Interviewer: How does a nanobody grip a surface where greasy and aromatic side chains lie among charged groups and exposed backbone? That is the problem at this site, formed by strands and loops of the SUKH-3 immunity protein from an Actinomycetes toxin-antitoxin system.

The target is: MTVAITPRPLNSRERGVLQLVLSQEFPGAAELLAQIDLVEVYAQWGPESASVDVRVREGAPPSVVSGLVPVRSIVVDEAGSLFGEILLWVADGYLAAIEFAWYGDEPPRTLPEARMISTEVQADQ

The starting nanobody is: QLQLVESGGGLVQAGGSMRLSCAASRNNGIRLMGWHRQAPGKQRELVAKILLSLPAYADSVKGRFTISRDNTKNTVYLQMNSLKVEDTAVYYCAARLPGSSEDYWGQGTQVTVSS

A model of the two together, with the target as the first chain:
Amino acid sequence: MTVAITPRPLNSRERGVLQLVLSQEFPGAAELLAQIDLVEVYAQWGPESASVDVRVREGAPPSVVSGLVPVRSIVVDEAGSLFGEILLWVADGYLAAIEFAWYGDEPPRTLPEARMISTEVQADQ
Amino acid sequence: QLQLVESGGGLVQAGGSMRLSCAASRNNGIRLMGWHRQAPGKQRELVAKILLSLPAYADSVKGRFTISRDNTKNTVYLQMNSLKVEDTAVYYCAARLPGSSEDYWGQGTQVTVSS
């Protein structure tokens, strides 16, 4: 259930995750990376959810990415065990959502630190 | 509105194999799917789960059970090998949608392992 919030800029965890993932080498990455400073967070995917809907203010060119950013982003805990996955969603060439998919019984309330994320660009090319 | 339908349960001899299936209805947003089981007089316990394509298993079944997923059919499978009498339980399918804090549950399918 989406919960509207007062629109705000990215927080430090959200920015760190986006910078890590969008710094990877794939077509359209540079355009998405340039959008980061224009992002507003306007809804959560549930009460206190770390997964959020975002929109990009005017002024940035669109990316060629459609749908899911092609970077597999695996989240591990301090013990190195699989904890979840980050999915970045793009609509009409603009960042649209940051999703944290998790294994545990409780939804995470914050995005992980970037150091907890292992990235791999998907090579379907 | 999400409906989960388990199939494939039944009676099997110890040492045998069985494959369970769980089909989800028309919702394509499922992130986590998994299997739990409940033996008579015991609490429901996790057996295996798969987040998108990444599986995890309870220690008691690791190496014997394999979870897999067909995303085109919203279906998860549990291949159970080297079955033991202790595996006898009702097996429940569970699924998690994006943004949901609670899982959806199927009706369960009985697995009985005879010695």
């Amino acid at each position: 259930m989406t919960v509207a919030i007062t629109p705000r800029p990215l927080n430090s965890r959200e920015r760190g995750v986006l910078q890590l993932v969008l710094s990877q080498e794939f077509p359209g990455a540079a355009e998405l990376l340039a959008q980061i400073d224009l992002v507003e967070v306007y809804a959560q995917w549930g009460p206190e959810s770390a997964s959020v809907d975002v929109r990009v203010r005017e002024g940035a060119p669109p990316s060629v990415v459609s749908g899911l950013v092609p970077v597999r982003s695996i989240v591990v805990d301090e013990a190195g065990s699989l904890f979840g996955e980050i999915l970045l969603w793009v609509a009409d060439g603009y960042l649209a959502a940051i999703e944290f998919a998790w294994y545990g019984d409780e939804p995470p309330r914050t995005l992980p630190e970037a150091r907890m994320i292992s990235t791999e660009v998907q090579a379907d090319q | 509105q999400l409906q989960l339908v388990e199939s494939g349960g039944g009676l099997v001899q110890a040492g045998g194999s069985m494959r369970l299936s769980c089909a989800a209805s028309r919702n394509n947003g499922i992130r986590l799917m998994g299997w739990h089981r409940q033996a008579p007089g015991k609490q429901r316990e996790l057996v295996a789960k798969i987040l998108l394509s990444l599986p995890a298993y309870a220690d008691s079944v690791k190496g014997r059970f394999t979870i897999s997923r067909d995303n085109t059919k919203n279906t998860v499978y549990l291949q159970m090998n080297s079955l033991k009498v202790e595996d006898t339980a009702v097996y429940y399918c569970a699924a998690r949608l994006p943004g949901s804090s609670e899982d959806y549950w199927g009706q369960g399918t009985q697995v009985t392992v005879s010695s």

Designer: It has to cover the nonpolar patches while finding partners for the polar groups it buries. All structures and outcomes here are computed, with no binding measured. Numbering runs sequentially along each chain, without an antibody scheme.

Interviewer: The first trial is S53E, in the binder's CDR2, where serine hydrogen-bonds to target R72. What happens?

Designer: The replacement is predicted to be severely damaging, and no reliable pose emerges. Glutamate could pair with arginine in principle, but there may be too little room for it here.

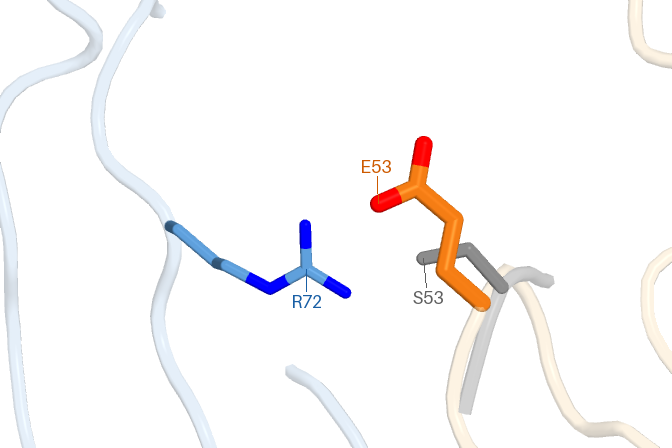
S53E beside target R72, overlaid on the earlier pose, with the old side chain gray, the new one orange and the target blue. Only one of the repeated predictions is pictured each time, with dashes for its possible hydrogen bonds; a bond that most other predictions lack is treated as absent in the text.

Interviewer: What about L97D in CDR3? That leucine has no steady contact with the target.

Designer: The variant is less likely to bind, by the model, and its placement is uncertain. The contacts do not explain why.

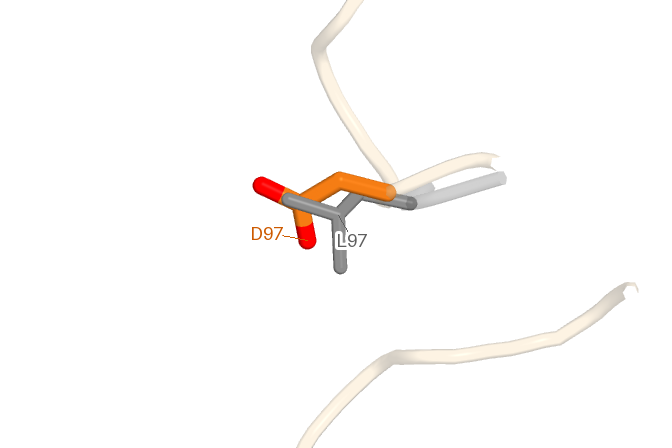
L97D overlaid on the earlier pose, with no target residue near enough to draw.

Interviewer: Binder L54 rests against target I74 and L82, and its backbone hydrogen-bonds to target Y103. How does L54F fare?

Designer: It is expected to reduce affinity sharply. The complex cannot be placed with confidence, perhaps because a rigid ring fits this nonpolar patch less well than a branched leucine.

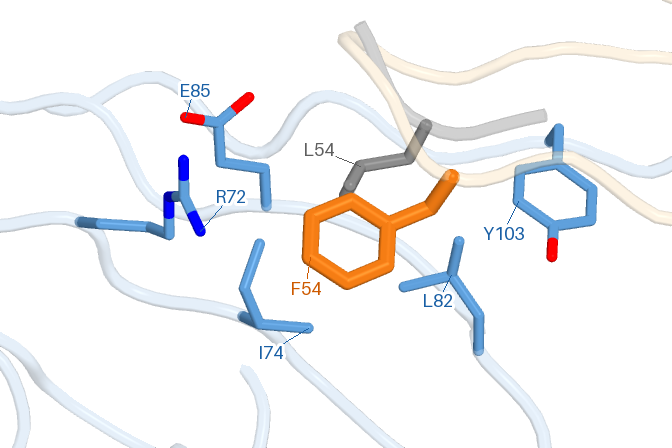
L54F among target R72, I74, L82, E85 and Y103.

Interviewer: And K49L? This CDR2 lysine lies against target Y103 and hydrogen-bonds to its backbone.

Designer: Binding becomes far less likely, by the model, with no dependable pose. Leucine keeps hydrocarbon bulk but lacks the amino group, so the backbone bond probably matters.

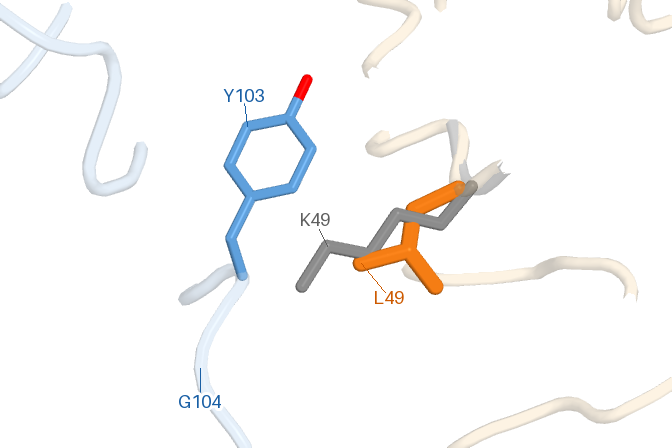
K49L overlaid on the earlier pose, beside target Y103 and G104.

Interviewer: L52V shortens a CDR2 side chain that touches target E85 and L87. What follows?

Designer: It is predicted to be tolerated, with no clear gain, so the starting design remains the current lead. Valine reaches both residues, although binder S53 loses its bond to target R72. A smaller branched group seems sufficient.

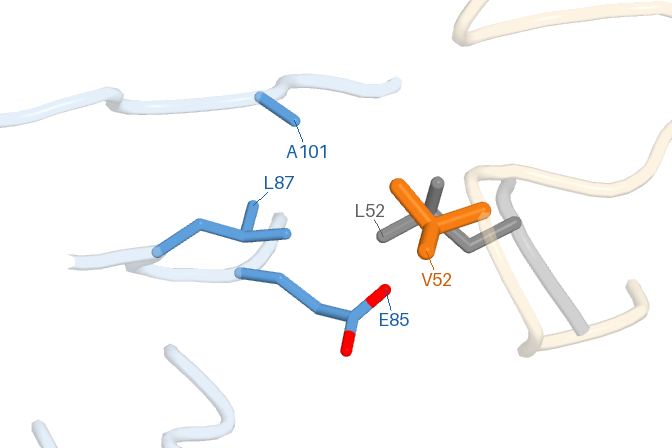
L52V with target E85, L87 and A101.

Interviewer: Back at the serine that bonds to target R72, what does S53N do?

Designer: A large reduction in affinity is expected, and the pose is unresolved. Since neutral asparagine fares like glutamate, size or shape looks a likelier cause than charge.

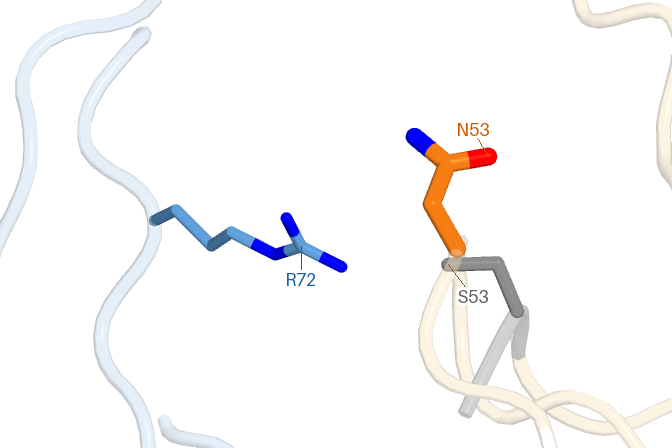
S53N next to target R72.

Interviewer: The binder's D103, in CDR3, has no regular partner on the target. What about D103Y?

Designer: This is predicted to be advantageous, and it enters the current lead. The new tyrosine hydrogen-bonds to target D105. That bond may help, as may removing a negative charge near an acidic residue.

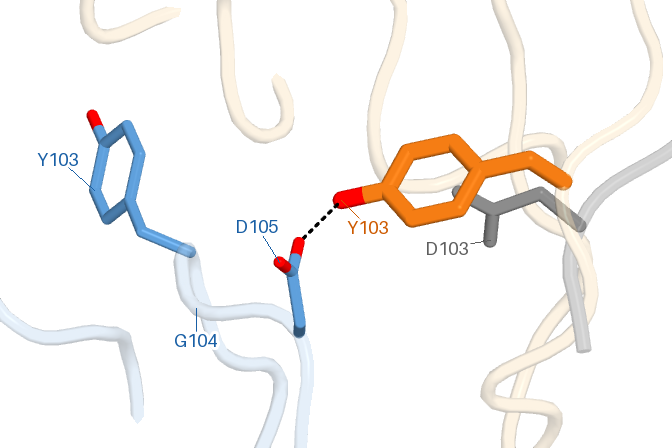
Binder D103Y with the target's Y103, G104 and D105.

Interviewer: Nearby in CDR3, S101 sits against target P107. How does S101H compare with the current lead?

Designer: It is much less likely to bind, by the model. No trustworthy arrangement appears; possibly the imidazole ring crowds the target loop where serine fits.

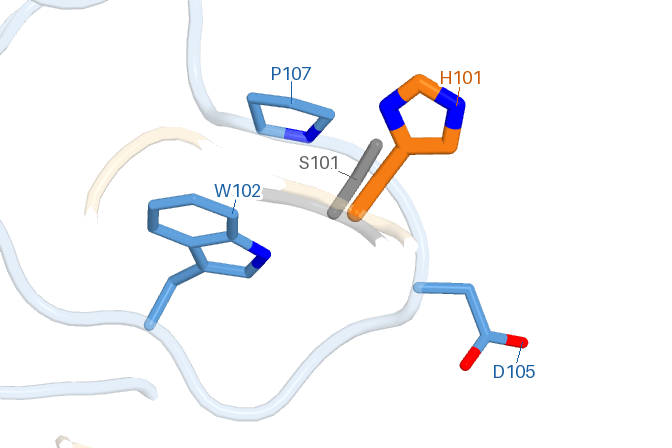
S101H near target W102, D105 and P107.

Interviewer: And S101M, putting a flexible chain at that same contact with target P107?

Designer: That is predicted to be very damaging too, again without a settled pose. Flexibility and hydrophobicity apparently do not make up for the extra size.

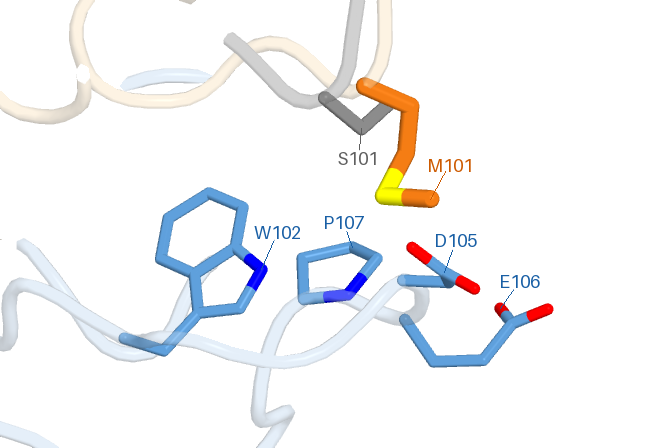
S101M near target W102, D105, E106 and P107.

Interviewer: In CDR2, A56 only grazes target Y103. What comes of A56K?

Designer: It is expected to enhance affinity, and joins D103Y in the current lead. Lysine lies along target Y103 and hydrogen-bonds to the backbone of target L82, while binder L54 loses its contact with L82. The likely advantage is that lysine offers both a hydrocarbon stem for the ring and a polar tip for the backbone.

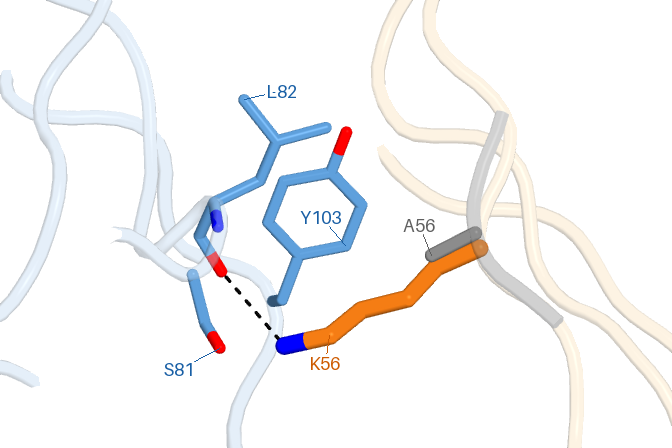
A56K with target S81, L82 and Y103.

Interviewer: What does S101Y make of the serine's contact with target P107?

Designer: The design is less likely to bind, by the model. Tyrosine keeps that contact and adds a hydrogen bond to the backbone of target P47. The bond may offset some of the cost of bulk, which would explain a milder setback than with histidine or methionine.

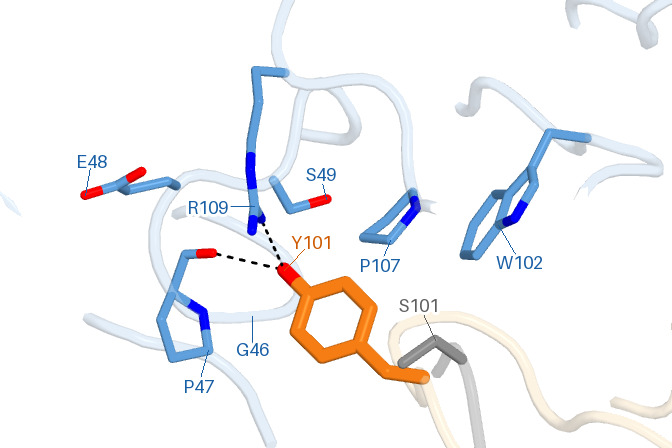
S101Y amid target residues including P47, W102 and P107.

Interviewer: Binder P55 lightly brushes target L82 and Y103. How does P55W turn out?

Designer: It is predicted to be damaging. The tryptophan's backbone hydrogen-bonds to target Y103, and binder L54 gains contacts with target E85 and Y103. However, binder K56 loses its bond to target L82 and its packing against Y103. Proline may hold CDR2 in a shape that serves the lysine.

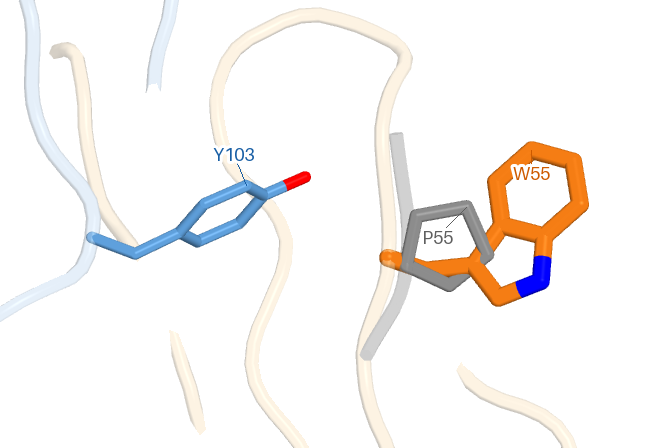
P55W beside target Y103.

Interviewer: In CDR1, L32 makes glancing contact with target W102 and Y103. What about L32R?

Designer: Affinity is expected to fall steeply, and no convincing pose is found. A long, charged side chain may be hard to accommodate there, even though leucine's contact is light.

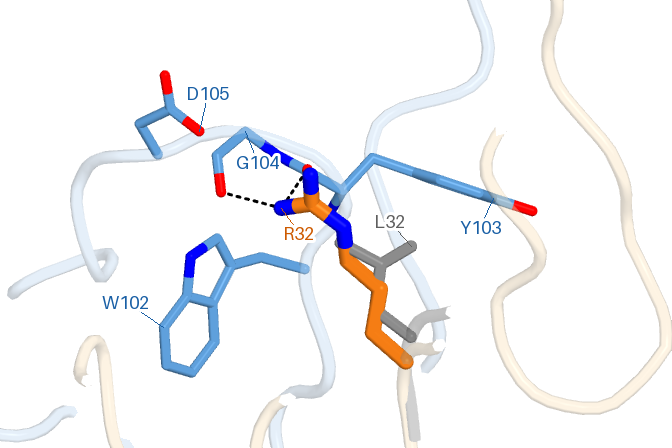
L32R with target W102, Y103, G104 and D105.

Interviewer: N28S/P98R/Y103S changes three binder residues together. N28 has no steady target contact, P98 lies against target W45, and the binder's Y103 bonds to target D105. What is the result?

Designer: The combination is far more likely to bind, by the model, and becomes the current lead, with K56 retained. R98 keeps the contact with target W45, neither serine has a steady target partner, and binder L32 now settles against target Y103. Arginine can interact favorably with a tryptophan ring, but no replacement is isolated, so none can take the credit. The bond to target D105 is evidently dispensable in this combination.

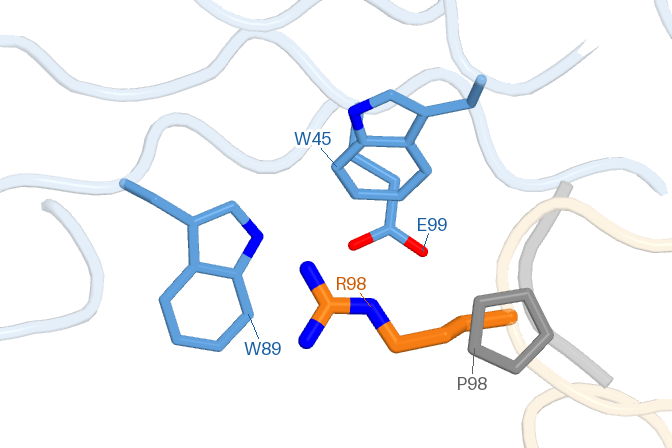
P98R with target W45, W89 and E99.

Interviewer: Consider L54W/K56Y/R98E. Binder L54 now touches target R72 and I74, with its backbone bonded to target Y103. Binder K56 meets target L82 and Y103, bonding to the L82 backbone, and binder R98 meets target W45.

Designer: Together they are predicted to be highly damaging, leaving no reliable pose. Tryptophan may crowd its site, as phenylalanine perhaps does, and two positive charges disappear while a negative one arrives. These possible causes cannot be separated.

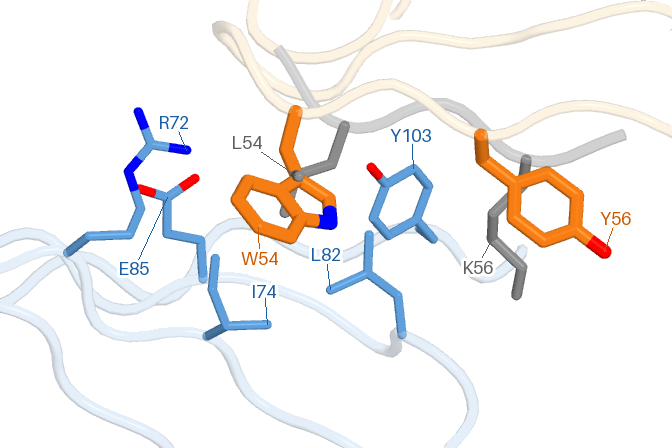
L54W and K56Y among target R72, I74, L82, E85 and Y103.

Interviewer: G99 in CDR3 just reaches target W45 and W102. What does G99Y do?

Designer: It is expected to reduce affinity. Tyrosine rests against target W45, but binder K56 no longer packs against target L82. The ring may nudge the binder out of position, or the loop may need glycine's backbone freedom.

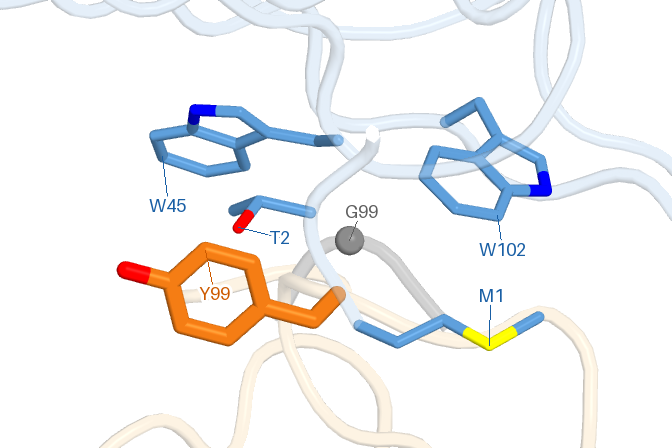
G99Y with target M1, T2, W45 and W102.

Interviewer: And S53G, at the serine whose hydroxyl bonds to target R72?

Designer: Predicted affinity is essentially unchanged, and the current lead keeps serine. Glycine makes no steady contact, but the backbone of binder L52 picks up a bond to R72. This suggests that smallness matters more here than the hydroxyl.

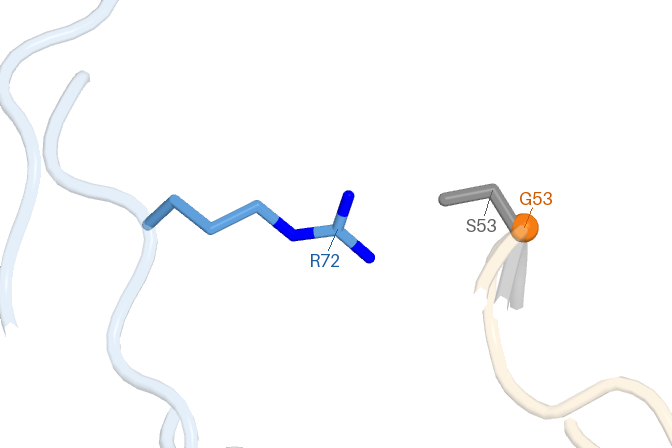
S53G beside target R72.

Interviewer: What about L51F/S53F/S101R? Binder L51 nestles against target G84, A101, W102 and Y103, binder S53 bonds to target R72, and binder S101 now skims target W102, D105 and P107.

Designer: This variant is far less likely to bind, by the model. F51 keeps the same neighbors and R101 touches target P107, but F53 has no steady partner and the pose shifts. Binder L32 loses its contact with target Y103, binder K49 its bond to that residue's backbone, and binder L54 its contact with target I74. Added bulk plausibly displaces the binder, though no single replacement can be blamed.

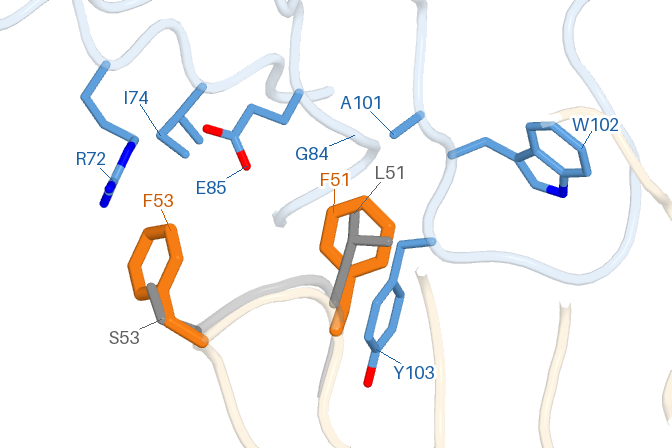
L51F and S53F among target R72, I74, G84, E85, A101, W102 and Y103.

Interviewer: Which design comes out best overall?

Designer: The one carrying N28S/A56K/P98R/D103S relative to the start. It is far more likely to bind than the starting nanobody, by the model, and its interface is predicted with confidence.

Its sequence is: QLQLVESGGGLVQAGGSMRLSCAASRNSGIRLMGWHRQAPGKQRELVAKILLSLPKYADSVKGRFTISRDNTKNTVYLQMNSLKVEDTAVYYCAARLRGSSESYWGQGTQVTVSS

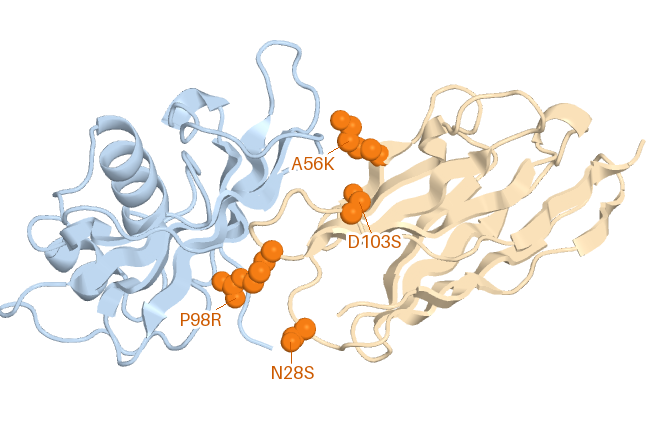
The whole final complex, with the target pale blue, the binder pale orange and the side chains that differ from the start as orange spheres.

Interviewer: So what does this target want from a binder?

Designer: The predictions favor surrounding target Y103 with binder L32, K49, L51 and K56, the two lysines also bonding to target backbone. Along the target's strands, they favor branched aliphatic side chains at binder positions 52 and 54, with a small serine or glycine between them and proline kept at 55.

Three binder arginines complete the modelled interface: R31 forms a salt bridge with target E99, R96 bonds to the backbone of target W102 and G104, and R98 lies against target W45. Their individual contributions are not isolated.

On the binder, the predictions argue against larger side chains at 53, 99 and 101, an aromatic ring at 54, leucine at 49, arginine at 32 and aspartate at 97, and they favor moving away from aspartate at 103. An added contact appears worthwhile only when it largely preserves the packing and backbone bonds around target Y103.